The target was a CENP-V/GFA domain-containing protein from Herpotrichiellaceae.

Target sequence: MIKGSCACGRVQYQTAAQPLGVSACHCGTCQKIAGSAFLVFADFPLEELQWTHQPPDLWKRSEIAERGFCKQCGSSMSMRYYEESDRIAMTLGTMELGGSGTAMPSIGAHIFLKEKAPWFVLPDDGAERWDEFSPRSKMSSSNGKQRDG

Starting minibinder sequence: QKVEFDSVTVISVPINDNLYRRYLQVKLPSGTYFNYAGIYPKGEKPPKPEDDPEVQRAAKRVLKILEQ

Co-folded model of the target and the binder:
Amino acid sequence: MIKGSCACGRVQYQTAAQPLGVSACHCGTCQKIAGSAFLVFADFPLEELQWTHQPPDLWKRSEIAERGFCKQCGSSMSMRYYEESDRIAMTLGTMELGGSGTAMPSIGAHIFLKEKAPWFVLPDDGAERWDEFSPRSKMSSSNGKQRDG
Amino acid sequence: QKVEFDSVTVISVPINDNLYRRYLQVKLPSGTYFNYAGIYPKGEKPPKPEDDPEVQRAAKRVLKILEQ
């Protein structure tokens, strides 16, 4: 069982699933939300995620997605594209690490690098590098994922 | 035996002229919340979440997880 929480503990979650994928998003919106060069997400099946305390408060930049946060401490918690009804992205920084039976997550892809902070140097970490979404995060043009922001 | 829900939050998002997605966040009596998403036809009354067999099935699965 993977568990996670916001900085103050008001928002807490659990999942029995392993991450479907882990990506670092360098888009301008994620930079502003994180106050940093990027924001890292671990994707989970929506049906496998429960809120074990308060669920996050939601911010909708547009009609295509919602972003969850803790209104008490400001932690960014989640992102969900409505077109991808079967998954939810949790911010990796809110996940408890070193739990039994859970492999240590690592970044598999850096996405939206066309907006990368110019002051940040990408690590040589073996992750994929994409200017926009990675192929794994969406189908080809027939199921194209629109960008939120 | 029907699971009782303490509260349900519903968000509906259009897909096209005929279909929409309905996202549910359901609070169980234990205080745990679970999520459900389904696709529904426009122009028809959807079932109340408490009466939807698919939502009830999801709730029962979460209750089993909580029992360990």
């Amino acid at each position: 069982m993977i568990k996670g929480s916001c900085a103050c503990g008001r928002v807490q979650y659990q999942t029995a699933a392993q991450p479907l994928g882990v990506s670092a998003c360098h888009c301008g919106t994620c930079q502003k939300i994180a106050g940093s060069a990027f924001l890292v997400f671990a994707d989970f099946p929506l049906e496998e995620l429960q809120w074990t305390h308060q669920p996050p408060d939601l911010w909708k930049r547009s009609e295509i997605a919602e972003r969850g946060f803790c209104k008490q401490c400001g932690s960014s918690m989640s992102m969900r594209y409505y077109e991808e009804s079967d998954r939810i992205a949790m911010t990796l920084g809110t996940m408890e690490l070193g739990g039994s039976g859970t492999a240590m997550p690592s970044i598999g892809a850096h996405i939206f690098l066309k907006e990368k902070a110019p002051w940040f140097v990408l690590p040589d970490d073996g992750a994929e590098r994409w200017d926009e979404f990675s192929p794994r995060s969406k189908m080809s043009s027939s199921n194209g994922k629109q960008r939120d922001g | 035996q029907k699971v009782e829900f303490d509260s349900v939050t519903v968000i509906s998002v259009p897909i096209n002229d005929n279909l929409y997605r309905r996202y549910l966040q359901v609070k169980l009596p234990s205080g745990t919340y679970f999520n459900y998403a389904g696709i529904y036809p426009k122009g028809e009354k959807p079932p109340k979440p408490e009466d939807d067999p698919e939502v009830q099935r999801a709730a029962k699965r979460v209750l089993k997880i909580l029992e360990q």

All structures and binding outcomes described here came from computational prediction, and none was measured.

The first mutant carried Y23F, and its predicted target binding was enhanced. Y23, on the binder's second strand, had packed against the target's R80, Y82 and S85 and made a hydrogen bond to the backbone of Y82. Phenylalanine, which lacks the hydroxyl, kept all three packing partners and gave up the bond. The ring therefore seemed to be the useful part of this side chain, although the contacts did not explain why the edit helped. This mutant became the incumbent, the best design so far and the base for further edits.

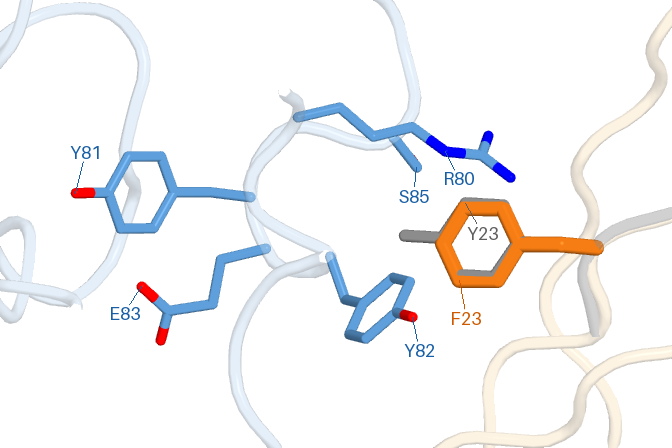
Y23F beside the target's R80, Y82 and S85, with the old side chain in gray, the new one in orange and target residues in blue. Each close-up shows one of several predicted models, with close polar atoms joined by dashes; the text counts only contacts that most of the models share.

With V13I, R61Y and L66I in place, the binder was predicted to match the incumbent. On the first strand, isoleucine at 13 lay against the target's Y82 as valine had. In the helix, R61 had formed a salt bridge with the target's E48 and a hydrogen bond to the backbone of E47, whereas tyrosine packed against E48 and hydrogen-bonded to it. Binder position 66 lost its faint contact with the target's Q14, and the unedited A37 settled against the target's S85. The salt bridge appeared replaceable in this combination, though gains and losses could have cancelled. None of the edits was kept.

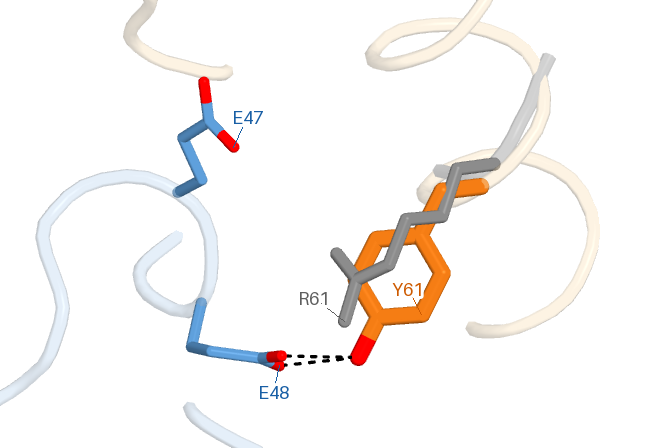
R61Y with the target's E47 and E48.

Predicted binding strength for the Y33R mutant was far lower than for the incumbent. Y33, on the binder's third strand, had made a backbone-to-backbone hydrogen bond with the target's W51 while packing against W51 and P55. With arginine, no reliable bound arrangement emerged. Arginine has the same backbone groups, so the likely cause was the side chain: a flexible, charged group is a poor substitute for a flat ring against tryptophan and proline. Y33 stayed.

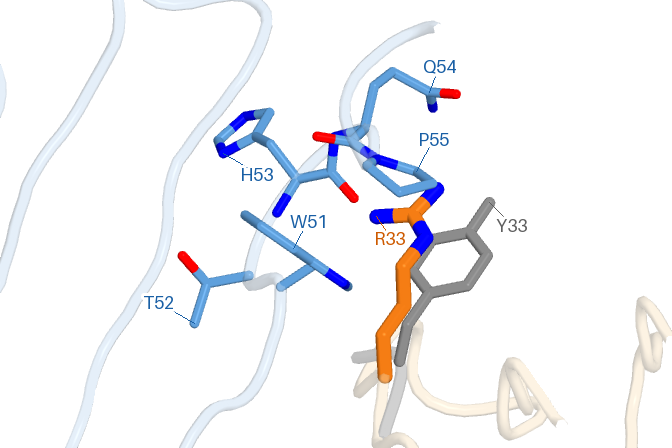
Y33R laid onto the earlier design's pose, near the target's W51 and P55.

The binder bearing I11Y, T32R and A37G fell far short of the incumbent in the prediction. On the first strand, I11 had only grazed the target's L58 and E66. On the third, T32 had rested against the target's Q50, and A37 had lightly touched L46 and S85. The mutant could not be placed on the target with confidence. Two edits added bulk, and glycine tends to destabilize a strand, so any of the three could have been responsible. All were discarded.

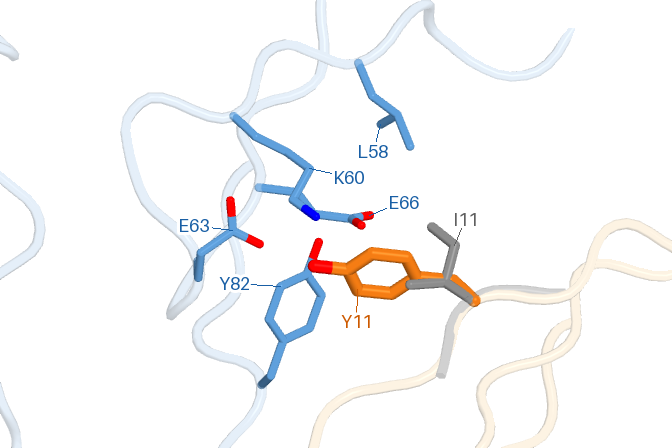
I11Y laid onto the earlier design's pose, near the target's L58, E66 and Y82.

Next came Q25L, and the computed verdict was a gain. Position 25, on the binder's second strand, packed against the target's P55 both before and after the edit. A proline ring presents a hydrocarbon surface, with no partner for the polar amide of glutamine. Leucine probably suited that surface better, and it costs less to take out of water. The mutant became the incumbent.

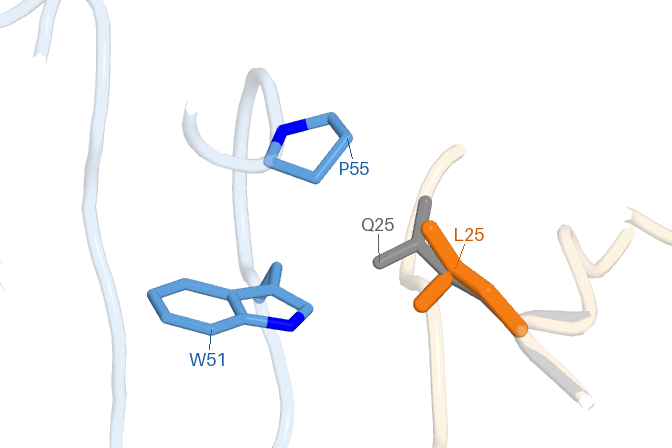
Q25L with the target's W51 and P55.

The next mutant combined I11Q, R21V and N35E, and its predicted hold on the target was tighter. I11 had merely brushed the target's L58, E66 and Y82, whereas glutamine made a hydrogen bond to E66. On the second strand, R21 had packed against the target's E83, and the shorter valine only skimmed Y82 and S85. The binder's unedited I15, on the first strand, now packed against both Y82 and E83.

On the third strand, N35 had packed against the target's L46 and hydrogen-bonded to the backbone of L49. Glutamate kept the L46 contact and exchanged that bond for a hydrogen bond to W51 and a salt bridge with R80. Its extra length and negative charge plausibly suited a site with an indole NH and an arginine nearby. Because the three edits arrived together, none could be credited alone. All were carried into the new incumbent.

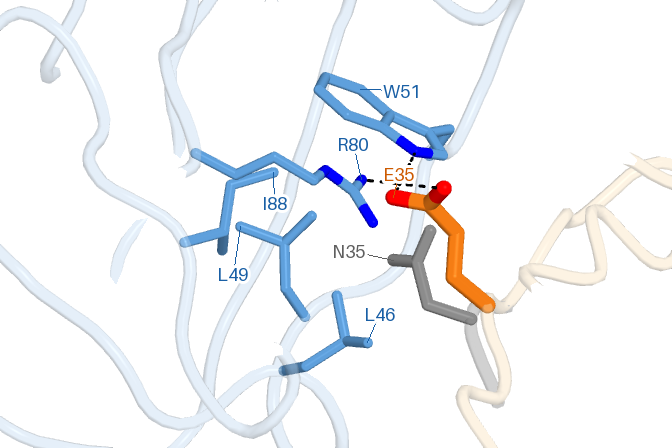
N35E among the target's L46, L49, W51 and R80.

Mutant Y33L, E35N and R61M showed greatly diminished target binding in the prediction, with no dependable placement on the target. The edits removed the ring that had lain against the target's W51 and P55, the carboxylate paired with its R80, and the positive charge paired with its E48. Asparagine at 35 and an uncharged residue at 61 had each been tolerated in earlier designs. That cast suspicion on Y33L without isolating it, and the incumbent stood.

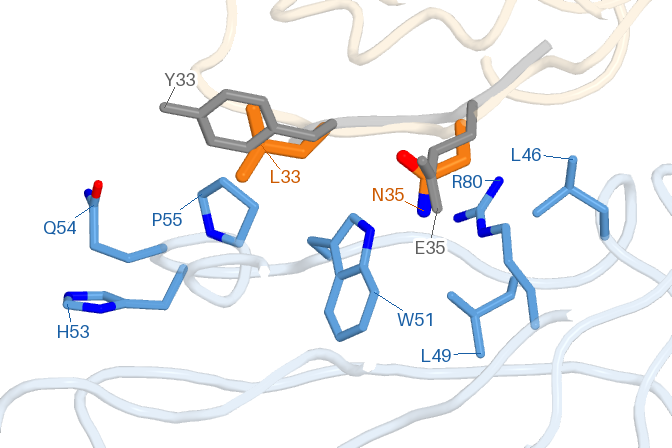
Y33L and E35N laid onto the earlier design's pose, near the target's L46, W51, P55 and R80.

With I65M in place, the binder appeared level with the incumbent in modelled binding. I65, in the binder's helix, had made only glancing contact with the target's M1, Q14 and Q50. The longer methionine packed against M1 and Q50, yet the closer contact brought no clear benefit. Perhaps the cost of ordering a flexible side chain offset what it gained. Isoleucine was retained.

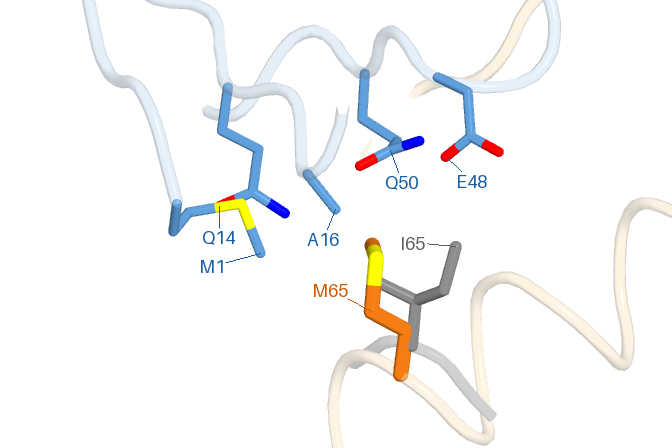
I65M with the target's M1, Q14 and Q50.

Binding of the Y33T mutant was expected to be much weaker than that of the incumbent, and its position on the target was left uncertain. Threonine is comfortable in a strand and has a hydroxyl, as tyrosine does, but it is too short to cover the target's W51 and P55 in the same way. Together with the arginine result, this suggested that the backbone hydrogen bond to W51 needed support from a broad packing surface. The edit was dropped.

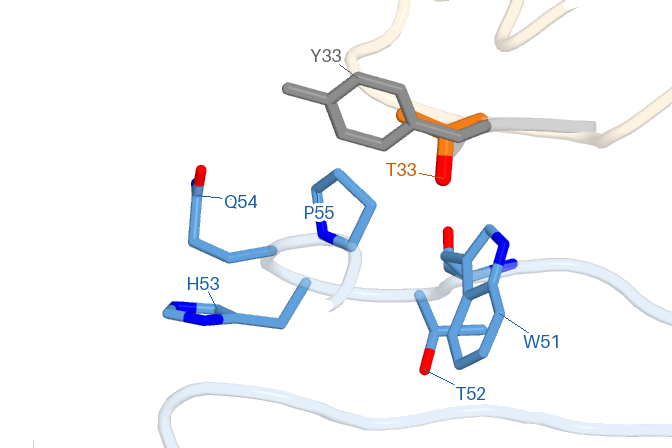
Y33T laid onto the earlier design's pose, near the target's W51 and P55.

The binder bearing E35L was predicted to underperform the incumbent by a wide margin, and no convincing complex was obtained. Leucine might have preserved the packing on the target's L46, but it could neither accept a hydrogen bond from W51 nor pair with R80. Since uncharged asparagine had served in the early designs, the site seemed to need a polar side chain, with a greasy one leaving the target's polar groups unsatisfied. E35 stayed.

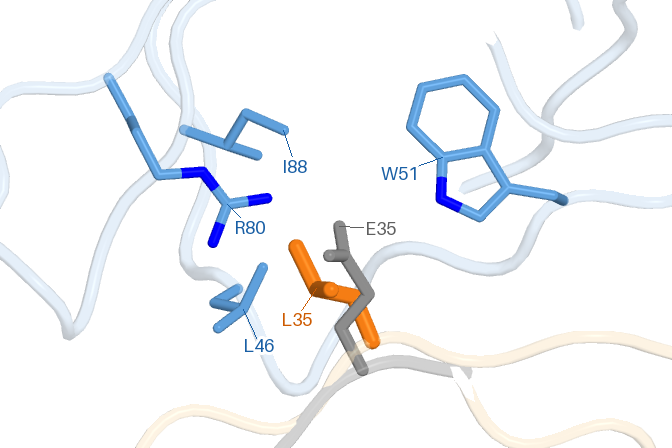
E35L laid onto the earlier design's pose, near the target's L46, W51 and R80.

I15V, F23S and Y33H were evaluated together, and the computed verdict was a large loss. The binder's I15 had packed against the target's Y82 and E83, F23 against R80, Y82 and S85, and Y33 against W51 and P55. Every replacement was smaller, two were more polar, and the mutant found no trustworthy binding position. Thinning the packing on both patches at once was a plausible cause, but it left open whether histidine alone could serve at 33. None was kept.

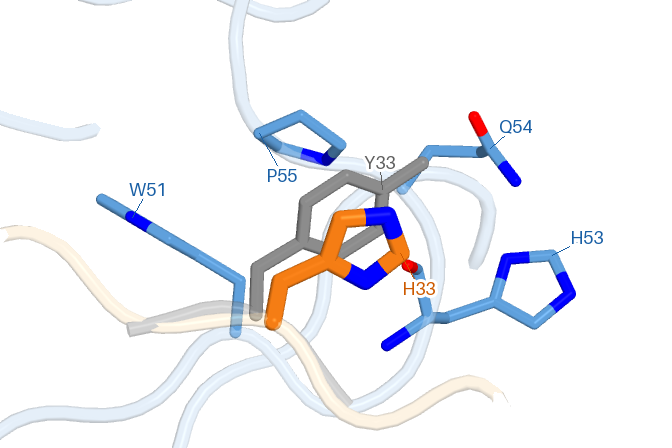
Y33H laid onto the earlier design's pose, near the target's W51 and P55.

The next edit was Y33F, and the predicted hold on the target was neither tighter nor looser. Phenylalanine reproduced the backbone hydrogen bond with the target's W51 and the packing against W51 and P55. The hydroxyl thus appeared dispensable. Set beside the mutants with arginine, threonine, leucine or histidine here, this pointed to a large, nonpolar aromatic ring as the feature that mattered. The incumbent kept its tyrosine.

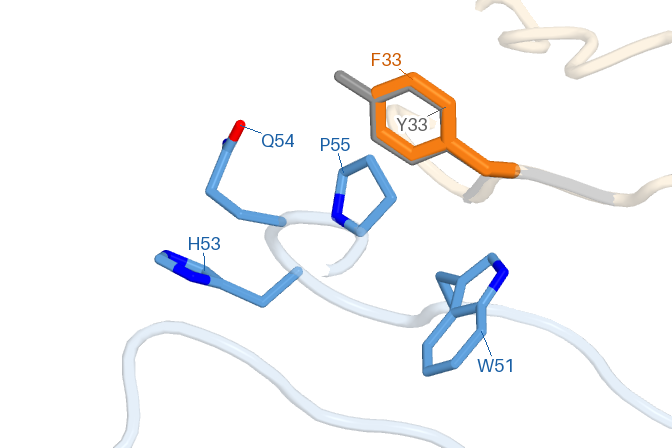
Y33F with the target's W51 and P55.

Mutant V13I, this time without other edits, preserved predicted target binding. Both side chains packed against the target's Y82, and the extra carbon found no new partner. Valine and isoleucine are both branched, nonpolar residues that favor strands, which probably made them interchangeable here. Valine remained.

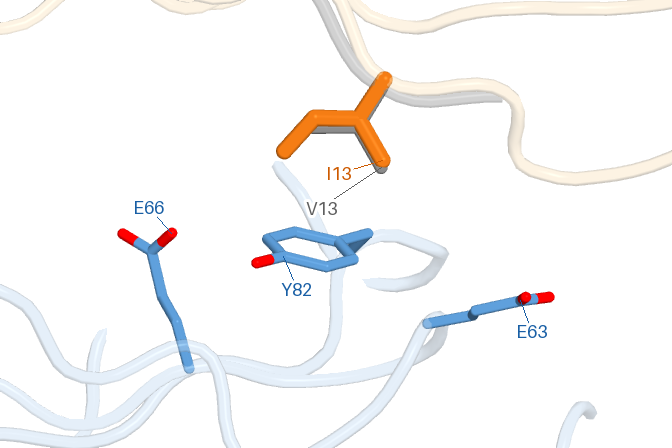
V13I with the target's E63, E66 and Y82.

With F23Y in place, the binder was expected to bind about as well as the incumbent. The restored tyrosine packed against the target's R80, Y82 and S85 and also reached L46, but its original hydrogen bond to the Y82 backbone did not return. Phenylalanine had been favored in the starting design, so its advantage seemed to depend on the surrounding residues, several of which had since changed. The hydroxyl could not be called harmful in general. F23 was kept.

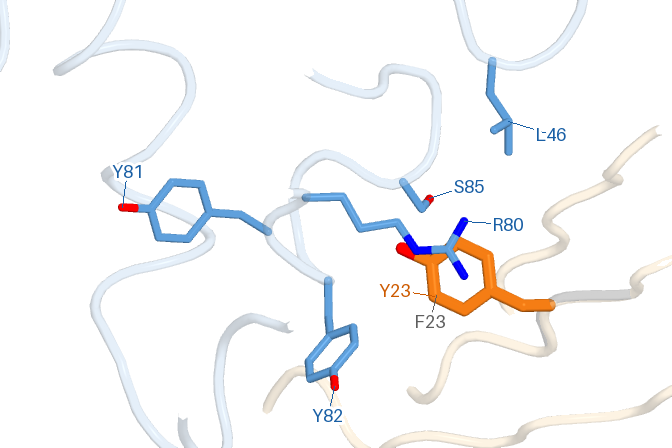
F23Y with the target's L46, R80, Y82 and S85.

Computed binding strength for the A37I mutant was far below that of the incumbent. Alanine had packed against the target's S85, and isoleucine touched both S85 and L46. Elsewhere, however, the binder's Q11 lost its hydrogen bond to the target's E66, and the binder's I15 came away from Y82 and E83. The larger side chain probably acted as a wedge, gaining a local contact while lifting the first strand off the target. Alanine stayed.

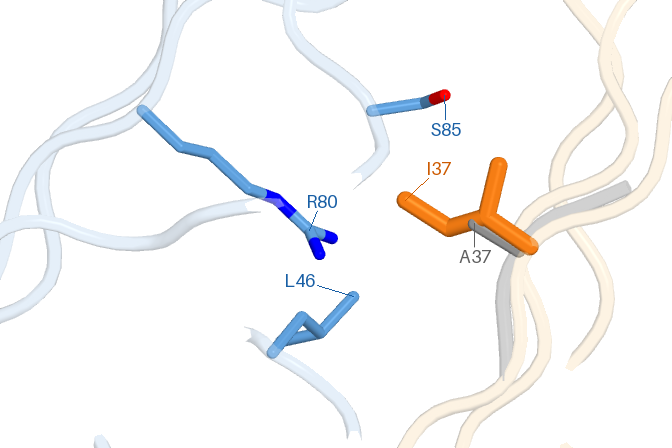
A37I with the target's L46, R80 and S85.

The binder bearing I65V performed like the incumbent in the prediction. Valine, like isoleucine, made only light contact with the target's M1, Q14 and Q50. With a longer and a shorter side chain both neutral, this helix position seemed to contribute little. The edit was not adopted.

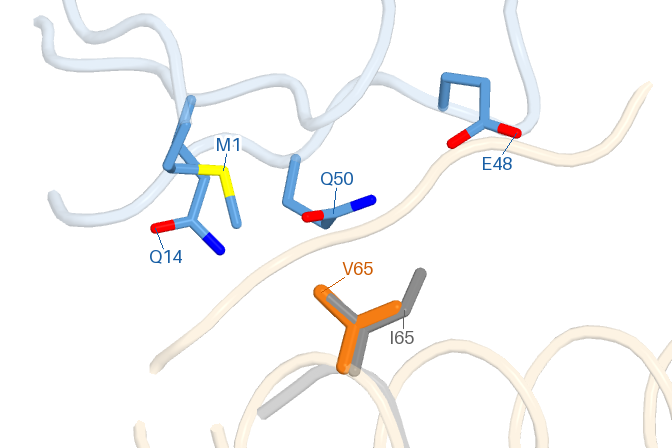
I65V with the target's M1, Q14 and Q50.

The best design overall carried I11Q, R21V, Y23F, Q25L and N35E. It was predicted to bind far better than the starting design, with a confidently modelled interface.

Final sequence: QKVEFDSVTVQSVPINDNLYVRFLLVKLPSGTYFEYAGIYPKGEKPPKPEDDPEVQRAAKRVLKILEQ

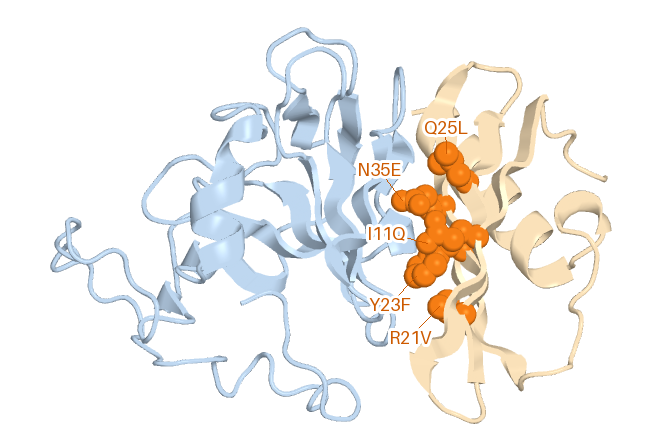
The whole final complex, with the target in pale blue, the binder in pale orange and the side chains that differ from the start as orange spheres.

For this target, the predictions favored a binder whose strands covered two patches. At the target's W51 and P55, they favored tyrosine or phenylalanine at binder position 33, backbone-bonded to W51, with leucine at 25. Around the target's Y82, they favored an aromatic ring at 23, and the best design added valine at 13 (isoleucine served equally) and isoleucine at 15. Between the patches, position 35 appeared to need a polar side chain, with glutamate engaging the target's W51 and R80.

Further contacts came from the binder's Q11 to the target's E66, T32 and V62 to Q50, and R61 to E47 and E48, although their separate contributions were never isolated. Binder position 65 accepted each nonpolar residue tried. The predictions argued against losing the aromatic ring at 33, placing a hydrophobic residue such as leucine at 35, or crowding position 37, where a small alanine against the target's S85 was preferred.